Mutating a minibinder against the chaperone SurA

The target is the chaperone SurA from Pasteurellaceae, possibly a single domain of it.

Target sequence: MDYQGISLNAFRQQIANQMMMSGVRSHAINTSVQVTREEIDALGQKMLNEARANGTEQKVTGKEYEVRHILLKLNPLLNDAQAKAELNQIRADIISGKTTFADAALKYSKDYLSGANGGSLGYAFPETYVGAFAKAVQTTKQGSISAPFKSEFGWHILEVTGTRDGDRTEDAYRQKRMRKL

Starting binder sequence: MREELLRRLRYFVGIGVLSEKALIKLFEENSSDEDYRIFKRMFKEYKKSGMSYEDFLKELLEYFES

A model of the two together, with the target as the first chain:
């Protein structure tokens, strides 16, 4: 159970109530102290421009990973042990050449968008993904297929198909400005 | 606008591996200030509620589709 006794209807009621109360309070606050996202983005860019002009720019780099994956979702007919076993079999079939990762993703993956595209997620920084997935991305050798692992969405295997250096300098300066506010 | 936000949100939910950090960035880059405030309130309540992230994503999409 992922949440502690709150039904979807109760969650919807809490949101409706909070929006009504927040709307009244938020109107008063918004007219006096609110900073828009456009202002934050502009300030972040200004900070970066000033750093570049002053020769004080702190370059921020990170590693991007090109990833494909296969997801199995748990349900009353598929528990943890069964999902893990099925992914181990799929992994073995890919490694032995009985199928390809792309064909297996199309056939088995419950991530339907990536599954229709051979399981591909493209290049991204690891923090784009949920925690267990991000860890698996960083710990799987390029060209290898991970052992099955669990995330908030179910069970996965993944393959790192590429790596590249990515520039995060603008994101880092935007994050810095948001913290000071 | 709301249409662009919805298109990206449908894709985001459909992929089913993207982090809360990526979700926040999606709204930061693609929503009006009003919709971002609504999202932040929904996100805060989600964190307090114990609702699963997957269920929250479905509720979020339903709210902005309505």
């Amino acid at each position: 159970m992922d949440y502690q006794g709150i039904s979807l209807n109760a969650f919807r009621q809490q949101i409706a109530n909070q929006m009504m109360m927040s709307g009244v309070r938020s109107h008063a606050i918004n007219t006096s102290v609110q900073v828009t996202r456009e202002e934050i983005d502009a300030l972040g860019q200004k900070m970066l421009n000033e750093a570049r002009a002053n020769g004080t720019e702190q370059k921020v780099t990170g590693k991007e990973y090109e990833v494909r994956h296969i997801l199995l979702k748990l349900n009353p007919l598929l528990n943890d042990a069964q999902a893990k076993a099925e992914l181990n079999q799929i992994r073995a079939d890919i490694i032995s050449g009985k199928t390809t990762f792309a064909d297996a993703a199309l056939k088995y993956s419950k991530d339907y968008l990536s599954g229709a595209n051979g399981g591909s997620l493209g290049y991204a920084f690891p923090e784009t993904y949920v925690g267990a997935f991000a860890k698996a991305v960083q710990t799987t050798k390029q060209g290898s297929i991970s052992a099955p692992f669990k995330s908030e969405f179910g069970w996965h295997i993944l393959e790192v198909t590429g790596t590249r250096d990515g520039d995060r300098t603008e994101d880092a300066y935007r994050q810095k400005r948001m913290r000071k506010l | 606008m709301r249409e662009e936000l919805l298109r990206r949100l449908r894709y985001f939910v459909g992929i089913g591996v993207l982090s809360e950090k990526a979700l926040i960035k999606l709204f930061e880059e693609n929503s009006s200030d009003e919709d971002y405030r609504i999202f932040k309130r929904m996100f805060k309540e989600y964190k307090k509620s114990g609702m699963s992230y997957e269920d929250f994503l479905k509720e979020l999409l339903e709210y902005f589709e309505s």

All structures here, and all gains, losses and neutral effects, are computational estimates rather than measurements.

The first variant is Y63F, with the starting binder as the reference. Binding of the target after this mutation is predicted to remain comparable. Binder Y63, in helix 4, lies against target M19, and phenylalanine does the same. The ring appears sufficient for this nonpolar contact, with little added by the hydroxyl. The reference is unchanged.

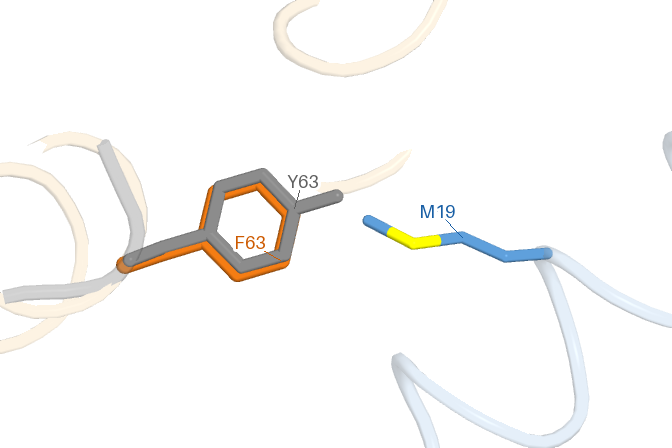
Y63F beside target M19, with the old side chain in gray, the new one in orange and target residues in blue. Throughout, dashed lines are the polar contacts of just the one model drawn; some don't hold up in repeat predictions, and the text doesn't count them.

The G14L/E59Q variant is predicted to bind worse and is dropped. In the reference, binder G14 in helix 1 grazes target D111, Y112 and L113, while E59 in helix 4 rests against target L8, F11 and R12 and forms a salt bridge with R12. The variant cannot be placed reliably on the target. Leucine may crowd a close approach, and glutamine lacks the charge for the bridge, but the two effects cannot be separated.

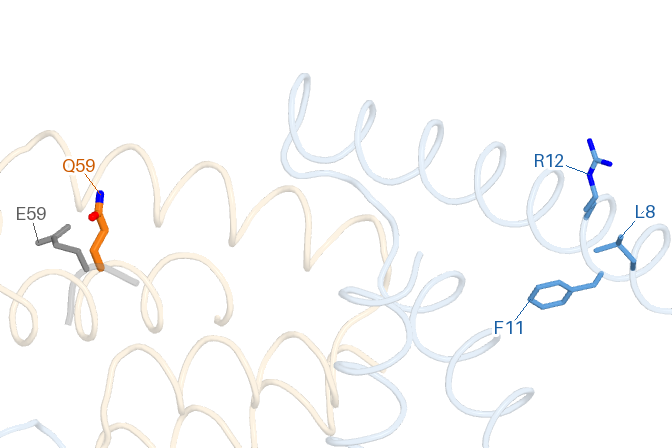
E59Q with target L8, F11 and R12.

Grafting A22Q onto the reference is predicted to loosen its grip on the target greatly. Binder A22, in helix 2, sits against target T128, and with glutamine there the binding mode becomes uncertain. A likely reason is that the space fits a methyl group but not a long polar side chain. Alanine stays.

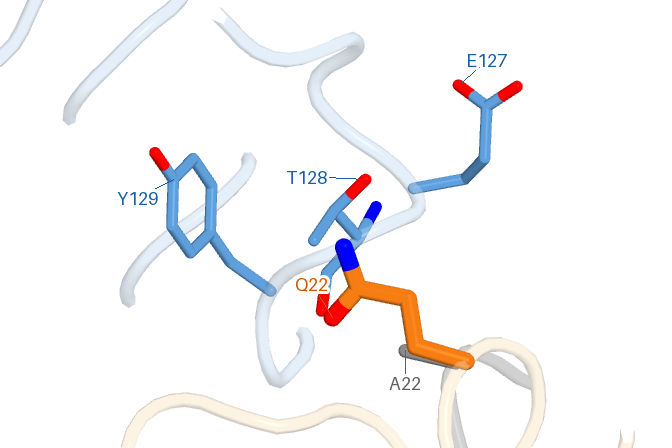
A22Q, laid onto the reference pose, with target E127, T128 and Y129.

After R37Y in the binder, predicted binding deteriorates. This helix 3 arginine leans on target N30, whereas the tyrosine variant has no dependable pose. A flexible, charged side chain may suit this polar spot better than a rigid ring, though the original contact alone does not explain the loss. The mutation is discarded.

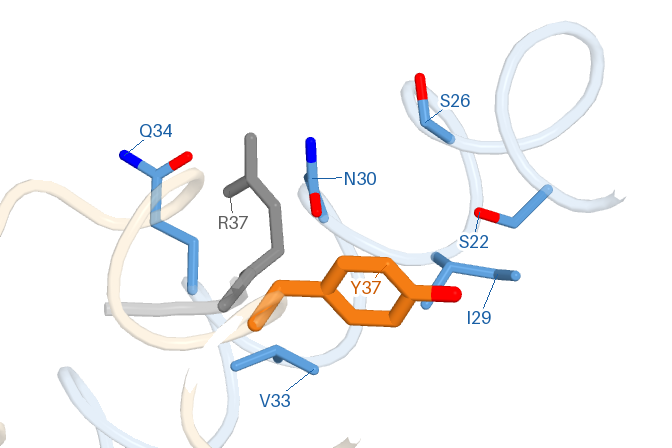
Binder R37Y with target S22, S26, I29, N30, V33 and Q34.

The Y36R variant is expected to bind about equally. Binder Y36, in helix 3, lies along target R37. Arginine keeps that contact while bringing two positive charges close together. The lack of a clear penalty suggests a forgiving position, perhaps because long side chains can hold their charges apart. The reference stays as it is.

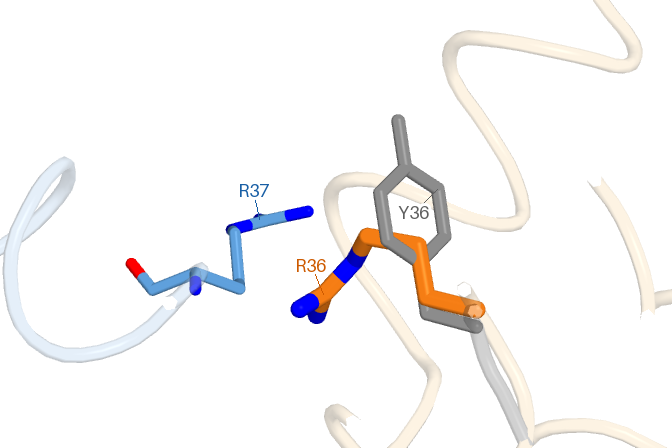
Y36R next to target R37.

Adding Y36R/Y53E to the reference is predicted to weaken its hold severely, and the pair is dropped. No trustworthy pose emerges. Since Y36R alone is neutral, suspicion falls on Y53E. Binder Y53, in helix 4, covers target V130 and F153, and glutamate would replace its ring with a charge that this hydrophobic patch cannot satisfy.

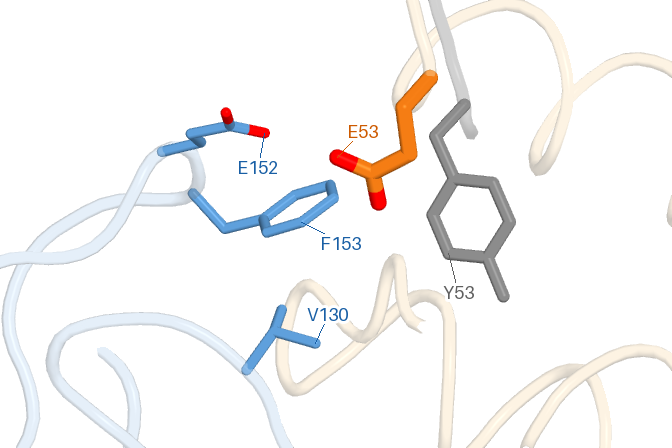
Y53E with target V130, E152 and F153.

With G16P/Y36E, modelled binding improves. Binder G16, in the loop after helix 1, only brushes target F153, whereas proline nestles against target L71, D111 and F153. It plausibly fills vacant space and may also stiffen the loop. E36 has less contact with target R37 than tyrosine did, although its charge is complementary. Elsewhere, binder D33 gains a hydrogen bond to the backbone of target R37, and binder L18 eases away from target T128. Neither mutation is tested alone, so the credit is shared. G16P/Y36E becomes the reference.

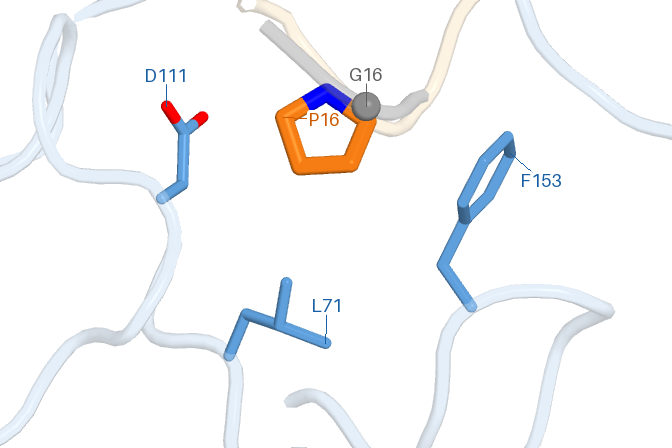
G16P with target L71, D111 and F153.

The E28M/E59L variant is predicted to bind less well. Binder E28, in helix 2, has a backbone-involving hydrogen bond with target R37, while methionine makes no lasting contact. L59 still meets target L8 and F11 but loses R12 and the salt bridge. Binder D33 and Y46 also lose contacts. The loss of polar pairing may matter, but neither mutation can be singled out, and neither is kept.

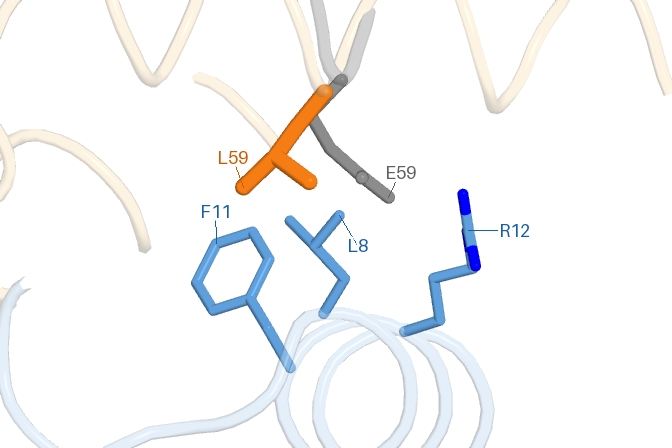
E59L with target L8, F11 and R12.

Introducing P16Y leaves the computed grip essentially unchanged. Tyrosine reaches the same target residues as proline, L71, D111 and F153, and binder I15 and L18 pick up contacts with target L113 and T128. The site evidently has room for a larger ring, and proline's rigidity seems dispensable. With no clear gain, P16 remains.

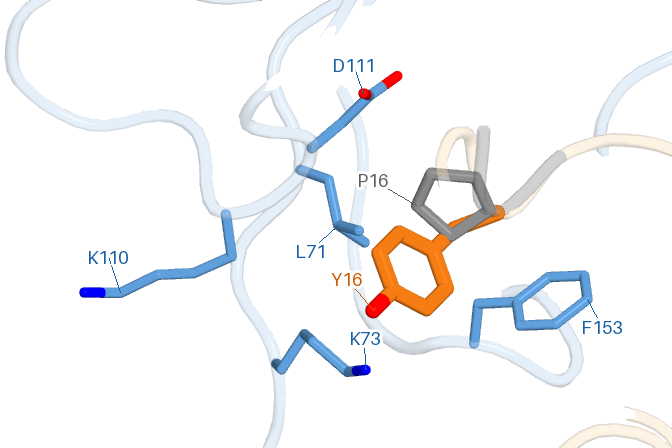
P16Y with target L71, K73, K110, D111 and F153.

Binding after Y11F in the binder is predicted to stay comparable. Y11, in helix 1, touches target L113, while phenylalanine has no persistent partner. Binder R37 gains a hydrogen bond to target N30. The contact from position 11 therefore looks peripheral. The reference keeps its tyrosine.

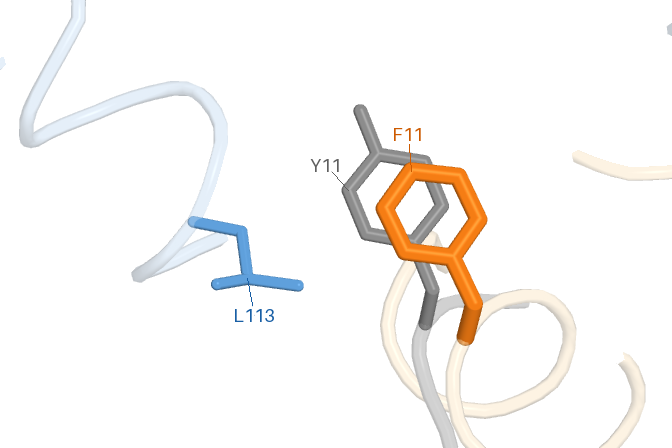
Binder Y11F near target L113.

The V17L/K21L variant is predicted to bind far worse. Like valine, leucine at binder loop position 17 contacts target L121, Y129 and F133 and shares a backbone hydrogen bond with V130. In helix 2, L21 keeps the lysine's contact with target E127 and adds R174, Q175 and M178. However, the pose shifts, and binder P16 loses target D111 while E28 loses its bond to target R37. The larger residue at 17 may displace the loop, or removing the positive charge beside E127 may be costly. Added contacts do not ensure a better fit, and both mutations are dropped.

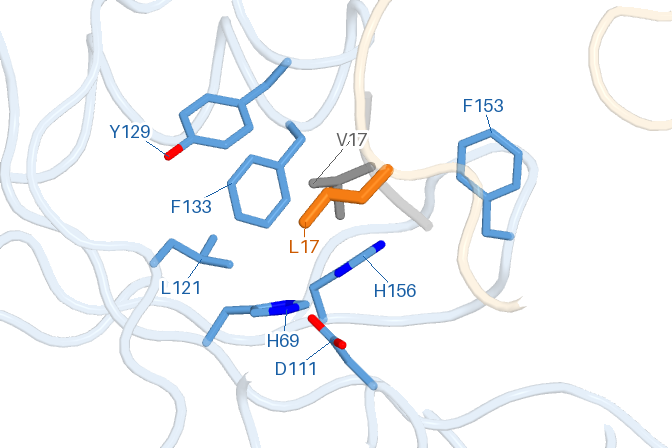
V17L with target H69, D111, L121, Y129, F133, F153 and H156.

Placing S31N on the reference is expected to leave its grip about the same. Binder S31, in the loop between helices 2 and 3, has a hydrogen bond with target R37 through a backbone group. N31 does not engage the target consistently, so that bond probably contributes little. The mutation is not carried forward.

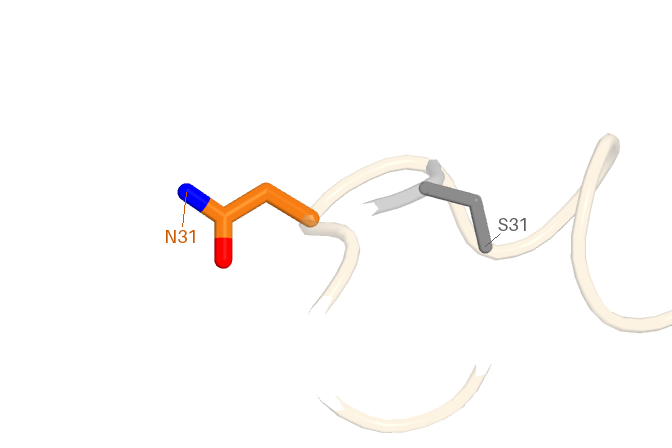
S31N, with the old binder laid onto the new pose and no target residue near enough to draw.

After L18R, modelled binding deteriorates. Binder L18, in the same loop as P16, skims target T128, Y129, V130 and F153. Arginine also makes only glancing contacts, with target L121, A124, T128, Y129 and V130. Although binder I15 gains contacts, P16 loses target L71 and D111, and Y53 loses target V130. A charge without an acidic partner in this largely nonpolar area may unsettle its neighbours. The reference is retained.

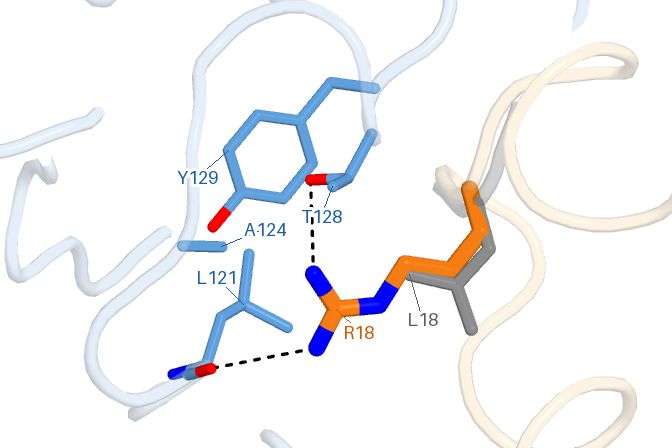
L18R with target L121, A124, T128 and Y129.

The K48F/D55E variant is predicted to bind about as well as the reference. Neither binder position, in helices 3 and 4 respectively, holds a contact with the target before or after mutation, which fits the neutral result. Binder R41, E45 and Y46 lose some interactions at no evident cost. The pair is not adopted.

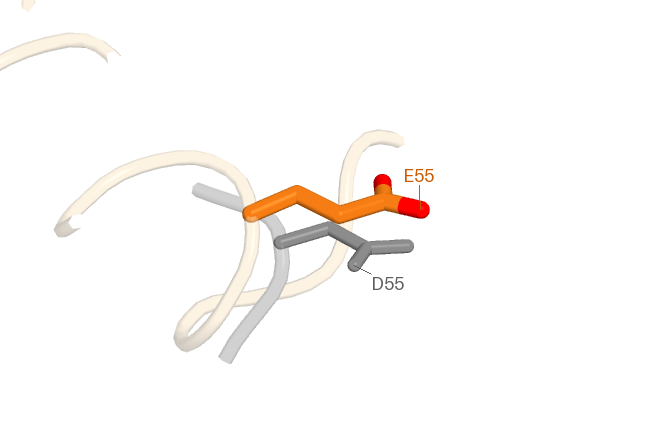
D55E, with no target residue close enough to show.

Grafting G14F onto the reference is predicted to loosen its grip drastically, so glycine stays. Binder G14 lightly touches target D111 and L113, and with phenylalanine the model finds no convincing placement. Together with the earlier leucine-containing variant, this suggests that position 14 has little room for bulk, or that the end of helix 1 needs glycine's backbone freedom.

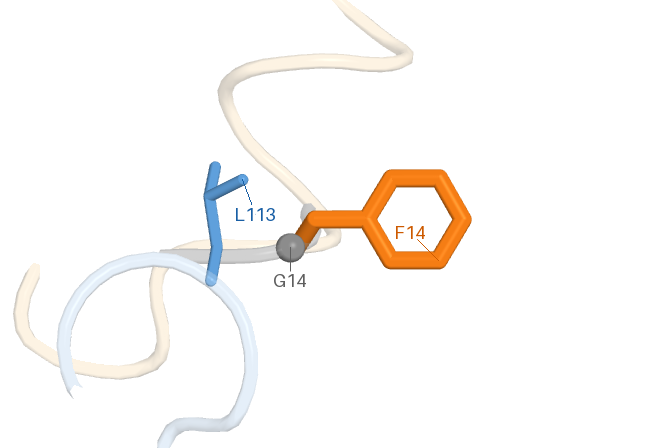
G14F beside target L113.

With P16Q/N30K, computed binding remains comparable. Binder Q16 keeps target L71 and F153, gives up D111, and forms hydrogen bonds to K73 and the backbone of K110. Binder N30, in helix 2, only grazes target R37, and lysine there has no stable contact. Position 16 seems to accept a polar tip when the rest of the side chain covers the hydrophobic surface. The reference does not change.

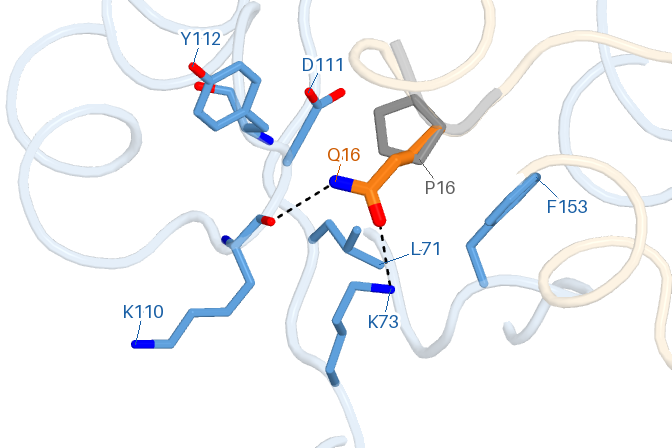
P16Q with target L71, K73, K110, D111, Y112 and F153.

The P16M/E59Y variant is expected to bind about equally and is not kept. Binder M16 lies against target L71, K73 and F153. Y59 contacts target F11 and R12, losing L8 and the salt bridge. That bridge is thus not indispensable in this combination, although the ring against R12, or new contacts from binder I15 and V17, may compensate.

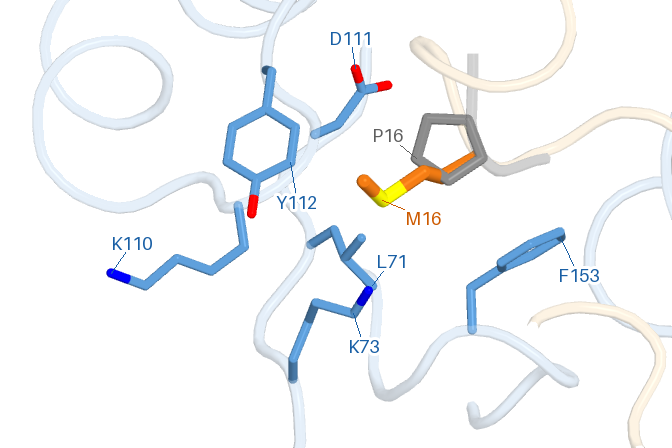
P16M with target L71, K73, K110, D111, Y112 and F153.

Adding L18Y to the reference is predicted to tighten its grip greatly. Where leucine only skims the surface, binder Y18 settles against target T128 and Y129. Binder I15, V17 and E36 gain contacts with target L113, H69 and R37 respectively, while Y11 and D33 lose some. A broad, uncharged ring probably seats the loop better than either leucine or arginine. This variant becomes the reference.

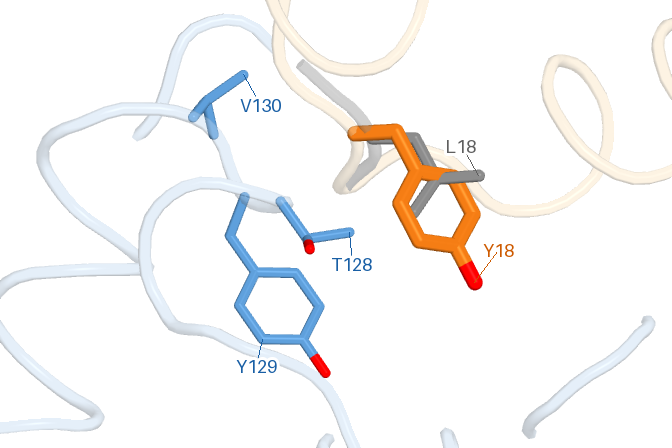
L18Y with target T128, Y129 and V130.

The best design overall is G16P/L18Y/Y36E, predicted to bind far better than the starting binder.

Final binder sequence: MREELLRRLRYFVGIPVYSEKALIKLFEENSSDEDERIFKRMFKEYKKSGMSYEDFLKELLEYFES

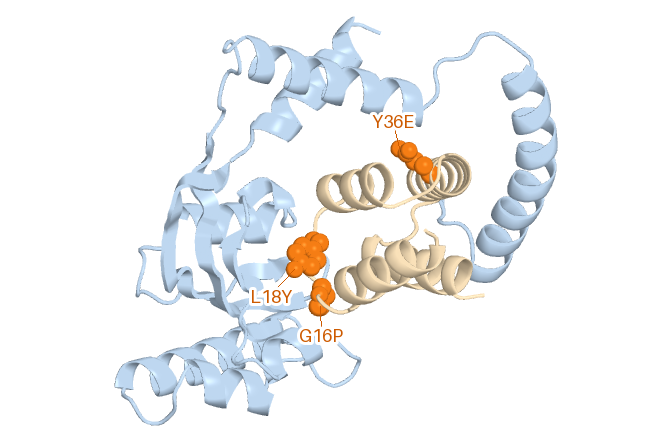
The final complex, with the target in pale blue, the binder in pale orange and the side chains that differ from the start as orange spheres.

The predictions favor a closely fitted binder loop at positions 15 to 19. Position 16 takes a side chain that covers target L71 and F153, with proline, tyrosine, glutamine and methionine all appearing acceptable. V17 sits among target H69, L121, Y129 and F133 and bonds to the V130 backbone. Position 18 does best with tyrosine against target T128 and Y129, and S19 bonds to the backbone of target E127 and T128. Nearby, the models favor glycine at binder position 14, alanine at 22 and an aromatic ring at 53, over target V130 and F153.

Binder helices 3 and 4 also cover target F11, I15 and M19 with mostly nonpolar side chains, and either tyrosine or phenylalanine serves at 63. Salt bridges join binder K25 to target D171, E29 to R174, E36 to R37, E54 to K73, and E59 and E62 to R12, though their individual value is unresolved. Binder positions 11, 30, 31, 48 and 55 tolerate the changes tried. The predictions argue against bulk at binder positions 14 and 22, arginine at 18, glutamate at 53, tyrosine at 37, and the paired changes V17L/K21L and E28M/E59L.